# Side-chain substitutions at a nanobody interface

The target was a large polyvalent protein associated domain-containing protein from Bacillota.

Target sequence: MMELKIASRTCRDQTGEPRTFHYALTVDTVETDTFCCENYGVRVWEDHGEDETIPGITTSASRIDELMTLLVDNRVGPAGLRDVVEDWL

Starting nanobody, numbered sequentially rather than by an antibody scheme: QVQLQESGGGLVQPGGSLRLSCAASGFTSIFDVMSWVRQAPGEGREWVSDIRRIGEKIFYADSVKGRFTIARDNVKNTLYLLMDSLKSDDTAVYYCARGRLTIRDLRPEYDHWGQGTQVTVSS

Predicted starting complex, target first:
């Protein structure tokens, strides 16, 4: 599994405290007798906090582009990641 | 279809300044990249600068570093190139381009180009 750091975003929680979330793309190679492709996932984490990875979401580069953009633009944290991905699918 | 429309070119004396503008829809993906590329008469295209949504990374060709500034206004969907201390070597048609970074190594791949705006620097 390869991991590529894409972005970090800082927001403020309900108490006004800054929180920084980090976003990475995960890449797994899927090989069959007839073809080889990449299976994309996401990782979202907070320094000294939660760390959530969902591998193997899609083999579509365009679909994972859309998901990553949505996660980063909405400052989705690790705790909400699974719910957002499930609703997005 | 995405449309790129450059403006702001013209004739200026050496040492002068110009601001180029490019009306450019898009820039909605975290992997989007936009750039300025120029072409002098009888020469190939020369990359000038790009701007990216990832970490707002900005890159300049050595020939323009310190003199040119790239910027994007996300409200107006407009890409700018501020050109200061212009030299005769800067004479070219300036093109706006849009593309995506490759997932594997974050390299730009441009898929849309404007028609260009002429910049002429003459004494």
């Amino acid at each position: 599994m390869m991991e590529l750091k894409i972005a970090s975003r800082t927001c403020r929680d309900q108490t006004g405290e800054p929180r920084t979330f980090h976003y990475a793309l995960t890449v797994d190679t899927v090989e069959t007798d007839t073809f080889c492709c990449e299976n994309y996932g996401v990782r979202v984490w907070e320094d000294h906090g939660e760390d959530e990875t969902i591998p193997g979401i899609t083999t579509s580069a365009s679909r994972i582009d859309e998901l990553m953009t949505l996660l980063v633009d909405n400052r989705v944290g690790p705790a909400g990641l699974r719910d957002v991905v499930e609703d997005w699918l | 279809q995405v449309q790129l429309q450059e403006s702001g070119g013209g004739l200026v004396q050496p040492g002068g300044s110009l601001r180029l503008s490019c009306a450019a829809s898009g820039f909605t993906s975290i992997f989007d990249v936009m750039s300025w590329v120029r072409q002098a008469p009888g020469e190939g295209r020369e990359w000038v600068s790009d701007i990216r949504r990832i970490g707002e990374k900005i890159f300049y060709a050595d020939s323009v570093k310190g003199r040119f500034t790239i910027a994007r206004d996300n409200v107006k969907n407009t890409l700018y190139l501020l050109m200061d201390s212009l030299k005769s070597d800067d004479t070219a048609v300036y093109y706006c381009a849009r593309g995506r970074l490759t997932i594997r190594d974050l390299r730009p791949e441009y898929d849309h180009w404007g028609q260009g705006t002429q910049v002429t620097v003459s004494s």

All structures and binding changes described here were computed by a predictive model, not measured.

## CDR3 and CDR2

Trial 1 combined Lys57Glu and Ile103Phe in the binder. Lys57, in CDR2, had no stable contact with the target, while Ile103, in CDR3, rested against target Leu25 and Ala61. Assessed against the target, the variant showed a loss in predicted affinity, so the starting design remained the reference, the best design so far. The model could not place the variant reliably. An aromatic ring may have been too bulky at position 103, although the charge reversal at 57 could also have contributed.

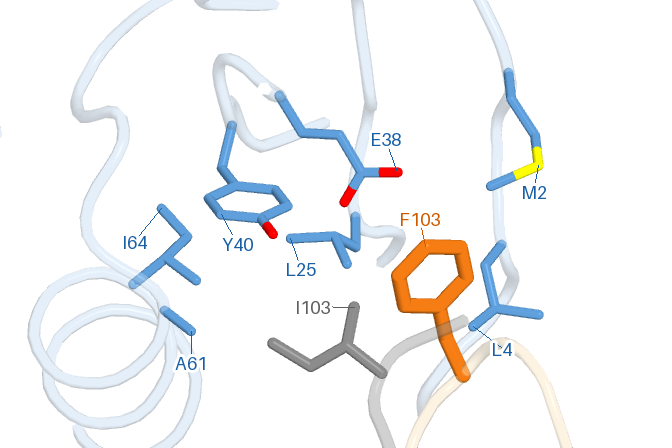
Ile103Phe is overlaid on the earlier pose near target Leu25, Tyr40 and Ala61, with the old side chain gray, the new one orange and target residues blue. Only one of the repeated predictions is pictured each time, with dashes for its possible hydrogen bonds; a bond that most other predictions lack is treated as absent in the text.

Trial 2 made Ile103Leu alone, altering the same contact with target Leu25 and Ala61. As a result, predicted affinity was gained, and the variant became the reference. Leu103 kept both partners and also reached target Tyr40. Leucine branches farther from the backbone than isoleucine, a shape that probably suited this hydrophobic patch between the target's strands and helix.

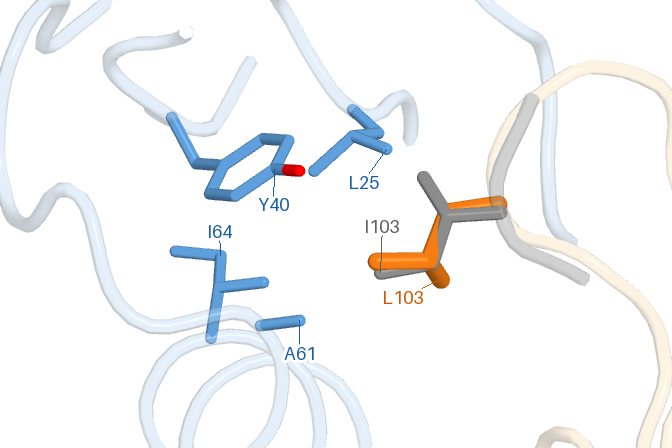
Ile103Leu is shown with target Leu25, Tyr40, Ala61 and Ile64.

Trial 3 paired Gly55Asp in CDR2 with Arg100Lys in CDR3. Gly55 had no lasting partner, and Arg100 formed a salt bridge with target Asp65. The pair was predicted to strengthen binding, and both substitutions were carried forward. Lys100 preserved the salt bridge, Asp55 made no consistent contact, and binder Ile30 lost touch with target Ile6. These contacts did not explain the gain, and neither substitution could be credited separately.

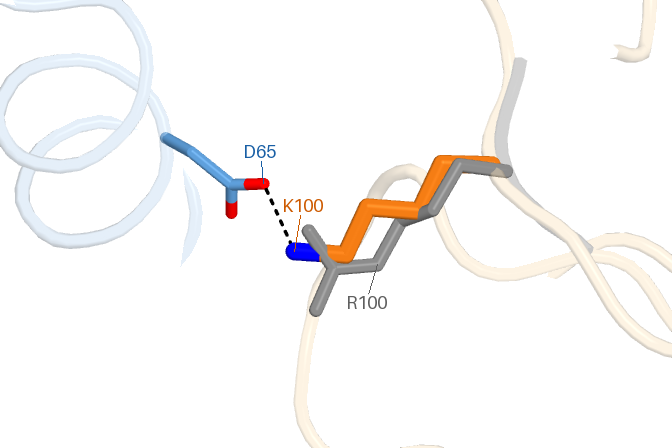
Arg100Lys is shown beside target Asp65.

Trial 4 introduced Asp55Gly and Leu103Ile. Asp55 had no regular partner, whereas Leu103 lay against target Leu25, Tyr40 and Ala61. The variant showed a large loss in computed affinity and was set aside. Gly55 only grazed target Ile6, and Ile103 met the same residues as leucine had, so reaching Tyr40 was evidently not sufficient. The result agreed with a preference for leucine's shape, but the contacts did not account for its size.

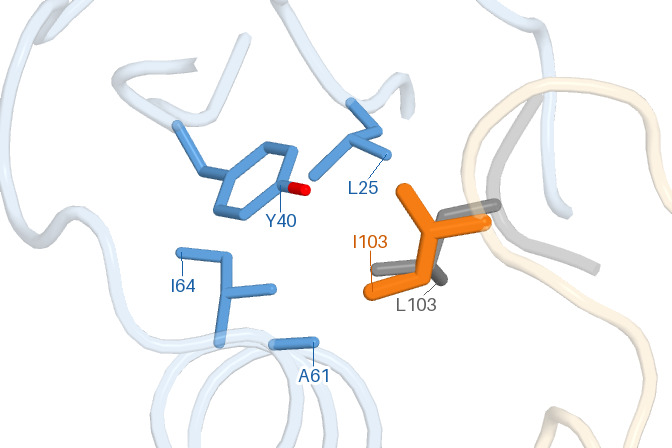
Leu103Ile is shown among target Leu25, Tyr40, Ala61 and Ile64.

Trial 5 changed two CDR3 neighbors through Asp105Ile and Leu106Trp. Asp105 brushed target Leu4, and Leu106 sat against target Leu4 and Ile6. With these substitutions, much of the modelled affinity was lost, and the reference stood. Trp106 retained both partners and Ile105 had none, while binder Leu103 lost target Tyr40 and Ala61. Binder Arg104 gained a salt bridge to target Glu38. The larger ring, or the loss of the aspartate, may have shifted the loop away from the hydrophobic patch.

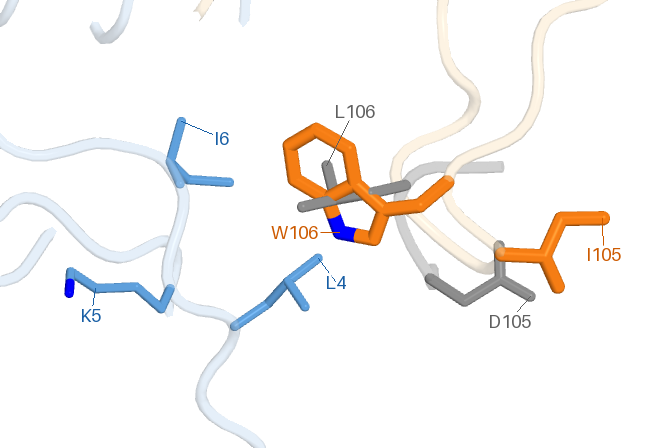
Asp105Ile and Leu106Trp are shown with target Leu4, Lys5 and Ile6.

## CDR1 and the target helix

Trial 6 combined Ile30Glu in CDR1 with Arg53Ser in CDR2. Ile30 nestled against target Met68, Thr69 and Val72, with a backbone hydrogen bond to Thr69. Arg53 made a salt bridge with target Asp73 and a backbone hydrogen bond to target Arg9. The pair was predicted to weaken binding greatly and was not kept. No dependable arrangement of the complex emerged. Placing a charge on a largely nonpolar surface and removing a salt bridge were both plausible causes.

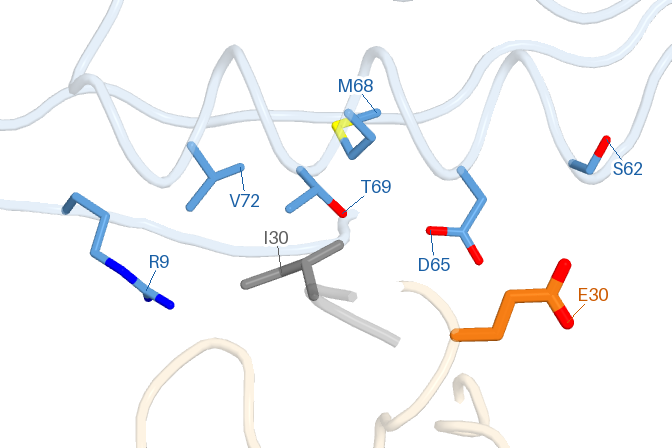
Ile30Glu is overlaid on the earlier pose near target Asp65, Met68, Thr69 and Val72.

Trial 7 tested Ser29Leu, replacing a CDR1 serine that hydrogen-bonded to target Asp65. The variant showed a large loss in predicted affinity, leaving the reference unchanged. Its position on the target was uncertain. Leucine has no hydroxyl group, and in this sequence context it apparently did not make up for the polar contact.

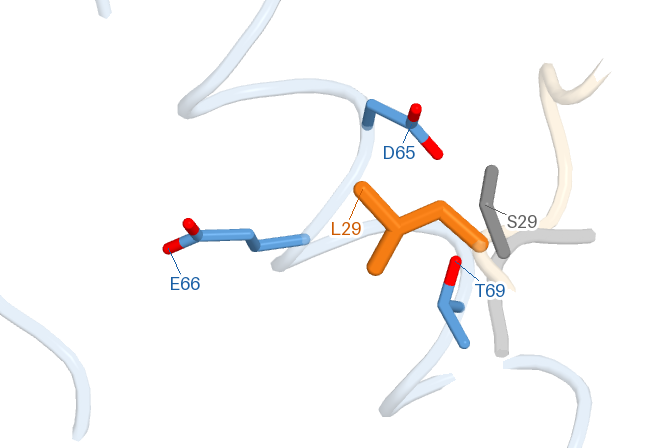
Ser29Leu is shown with target Asp65, Glu66 and Thr69.

Trial 8 made Ser29Asn and Lys100Arg, changing the residues that engaged target Asp65 through a hydrogen bond and a salt bridge, respectively. As a result, computed affinity fell sharply, and neither was retained. The model gave no trustworthy binding geometry. Arginine had formed the salt bridge in earlier designs, which cast some suspicion on Asn29, but the two effects were not separated.

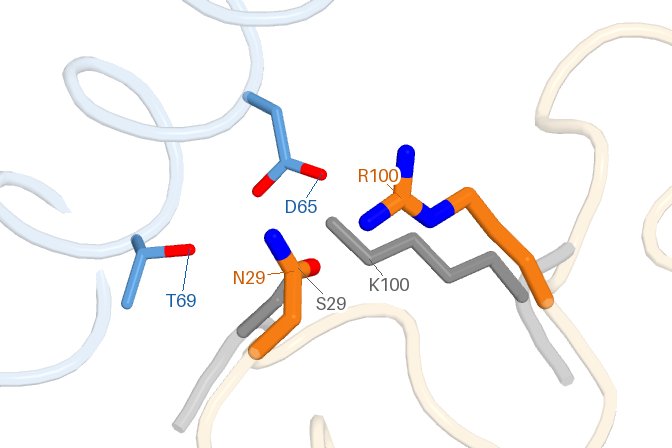
Ser29Asn and Lys100Arg are overlaid on the earlier pose beside target Asp65 and Thr69.

## Contacts across the target's strands and helix

Trial 9 joined Arg53Pro with Leu106Gly. Arg53 linked the binder to target Arg9 and Asp73, and Leu106 covered target Leu4 and Ile6. The substitutions were predicted to weaken binding severely and were dropped. The complex could not be modelled with confidence. Proline removes the charge and constrains the backbone, while glycine leaves no side chain for packing, so either could have been responsible.

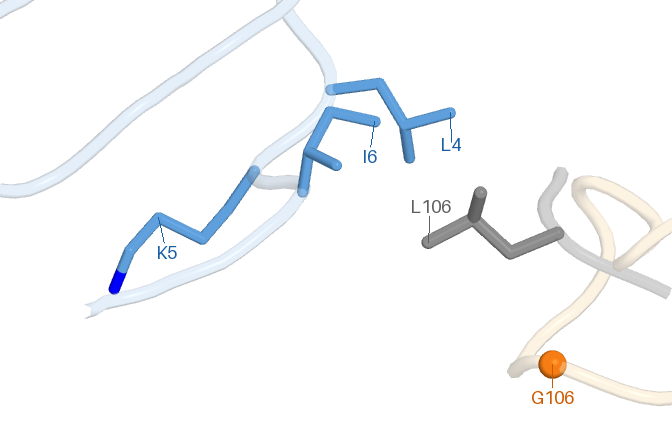
Leu106Gly is overlaid on the earlier pose near target Leu4, Lys5 and Ile6.

Trial 10 introduced two aromatic rings, Ser29Tyr and Arg104Phe. Ser29 hydrogen-bonded to target Asp65, whereas Arg104, in CDR3, only skimmed target Leu4 in the reference. The variant showed a large loss in modelled affinity and was discarded. With no reliable placement to inspect, the cause remained open, although the rings may have been difficult to accommodate in place of polar side chains.

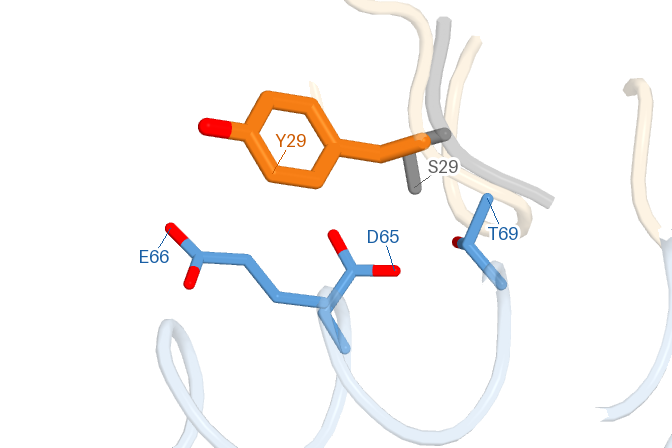
Ser29Tyr is shown with target Asp65, Glu66 and Thr69.

Trial 11 made Arg104Ser and Leu106Thr, shortening the arginine that lightly touched target Leu4 and the leucine that lay on target Leu4 and Ile6. Predicted affinity dropped steeply as a result, and the reference was retained. Neither new residue held a contact, and binder Leu103 lost all its partners, although binder Phe27 now met target Glu66. This suggested that one or both of the original side chains helped to seat CDR3 as a whole.

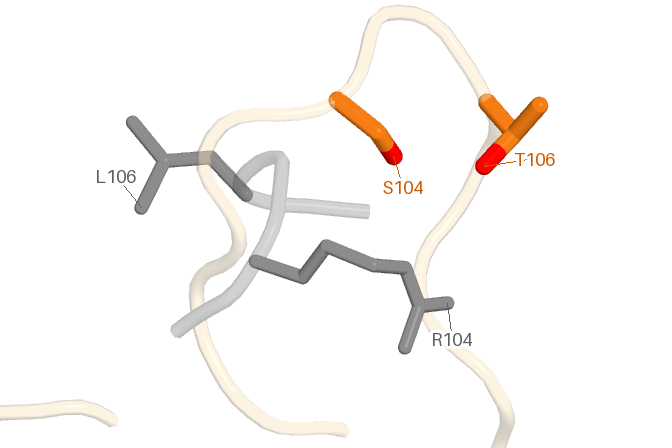
Arg104Ser and Leu106Thr are shown with the old binder overlaid on the new pose and no target residue near enough to draw.

Trial 12 tested Leu103Lys at the contact with target Leu25, Tyr40 and Ala61. The substitution was predicted to weaken binding greatly and was not adopted. The model found no convincing bound arrangement. The likely reason was the cost of stripping water from a charged amino group to bury it among hydrophobic side chains.

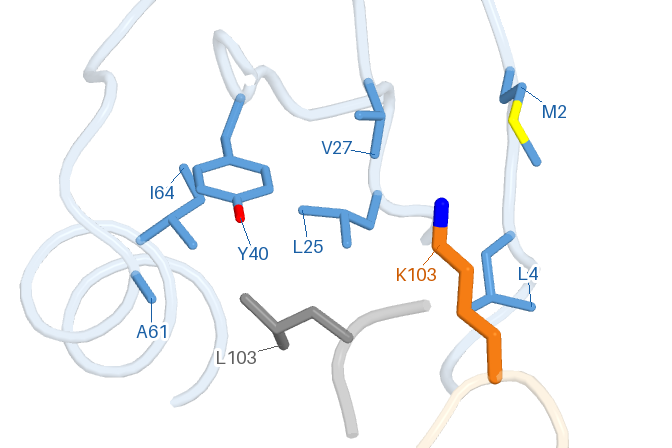
Leu103Lys is overlaid on the earlier pose among target Leu25, Val27, Tyr40, Ala61 and Ile64.

## Around target Asp65 and Arg9

Trial 13 combined Ser29Leu with Thr102Asn. Ser29 hydrogen-bonded to target Asp65, and Thr102, in CDR3, had no persistent contact. The variant showed a gain in predicted affinity and became the reference. Leu29 lay along target Asp65, Glu66 and Thr69, while binder Ile30 and Phe31 gained backbone hydrogen bonds to Asp65. Binder Asp32 also came near Asp65, a potentially repulsive pairing.

Asn102 made no stable contact, yet it was the only difference from trial 7, so it mattered when Leu29 was present. It may have acted indirectly through loop conformation, allowing backbone hydrogen bonds to replace the one made by serine. Thr102Asn was not tested alone, so the benefit of Leu29 itself remained unknown.

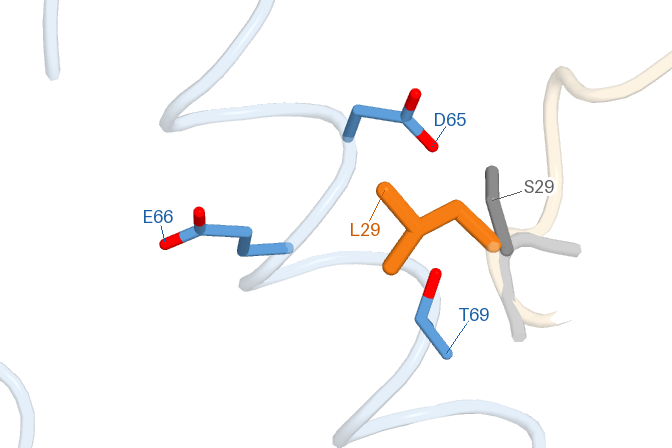
Ser29Leu is shown beside target Asp65, Glu66 and Thr69.

Trial 14 made Asp55Glu. In the new reference, Asp55 shared a backbone-to-backbone hydrogen bond with target Ile6, touched Ala7, hydrogen-bonded to the backbone of Ser8 and formed a salt bridge with Arg9. As a result of the substitution, predicted affinity was lost, and aspartate was kept. Glu55 made only glancing contact with Ala7, and binder Arg53 lost its hydrogen bond to target Arg9 as their positive charges drew close. Because glutamate carries the same charge, its extra methylene group probably spoiled a close geometric fit.

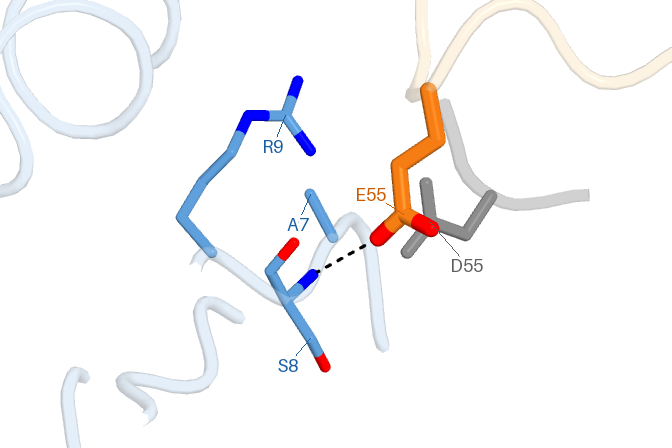
Asp55Glu is shown near target Ala7, Ser8 and Arg9, with the old binder overlaid on the new pose.

Trial 15 paired Leu29Thr with Phe31Asp in CDR1. Leu29 contacted target Asp65, Glu66 and Thr69, while Phe31 pressed against target Ile6, Asp65 and Met68 and made a backbone hydrogen bond to Asp65. The pair was predicted to weaken binding sharply and was rejected. No well-defined complex resulted. Lost nonpolar surface and a new negative charge near Asp65 were likely contributors, although their shares could not be assigned.

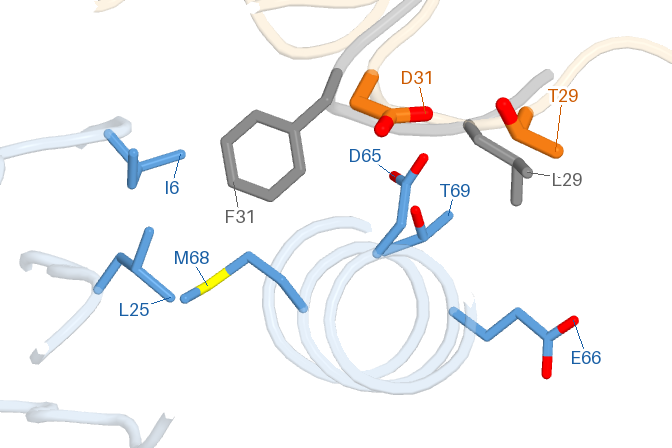
Leu29Thr and Phe31Asp are overlaid on the earlier pose near target Ile6, Asp65, Glu66, Met68 and Thr69.

Trial 16 tested Lys100Gly, removing the side chain that formed a salt bridge with target Asp65. The variant showed a large loss in computed affinity, and lysine stayed. The binder could no longer be positioned with any certainty. The positive charge was probably important beside this acidic helix, and glycine may also have loosened CDR3.

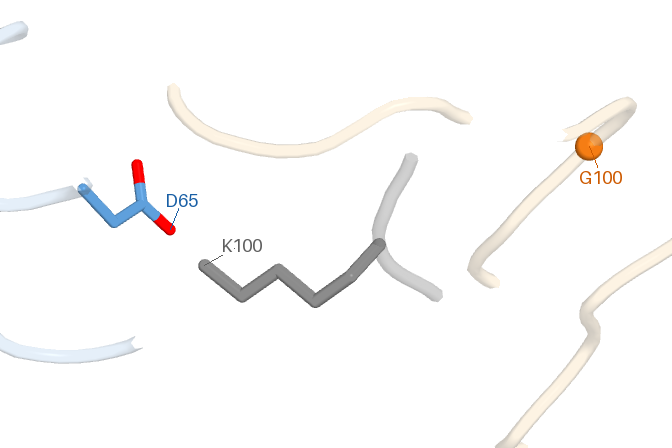
Lys100Gly is overlaid on the earlier pose beside target Asp65.

## The interface as a whole

The best design came from trial 13 and carried Ser29Leu, Gly55Asp, Arg100Lys, Thr102Asn and Ile103Leu. It was predicted to bind far better than the starting nanobody, and its interface was modelled with confidence.

Final sequence: QVQLQESGGGLVQPGGSLRLSCAASGFTLIFDVMSWVRQAPGEGREWVSDIRRIDEKIFYADSVKGRFTIARDNVKNTLYLLMDSLKSDDTAVYYCARGKLNLRDLRPEYDHWGQGTQVTVSS

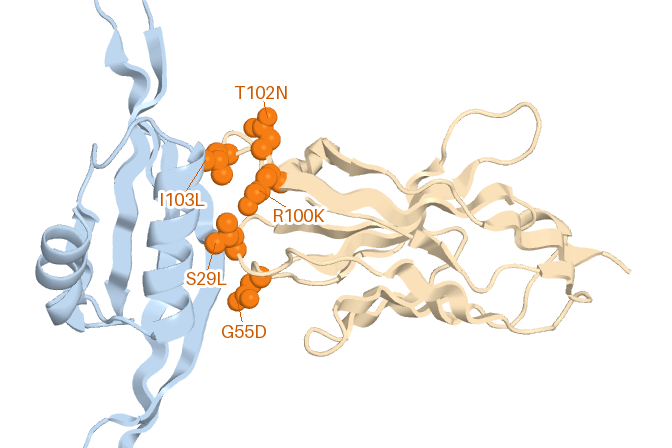
The final complex is shown with the target pale blue, the binder pale orange and the side chains that differ from the start as orange spheres.

Along the target helix, the predictions favored nonpolar binder residues at Ile30 and Phe31, with their backbone groups and the positive charge of Lys100 converging on target Asp65. Leucine at binder position 29 was favored only alongside Asn102; with Thr102, the serine designs fared best. In CDR2, the preferred design paired Arg53 with target Asp73 and set the short acidic side chain of Asp55 against target Ser8 and Arg9. In CDR3, it placed Leu103 on target Leu25, Tyr40 and Ala61, Leu106 on target Leu4, and Arg104 opposite target Glu38.

Single substitutions argued against lysine at binder position 103, a longer acid at 55 and removal of the side chain at 100, and they ranked isoleucine below leucine at 103. The predictions also disfavored variants with acidic residues at 30 or 31, phenylalanine at 103, or replacements for Arg53, Arg104 or Leu106, although that evidence came only from paired substitutions.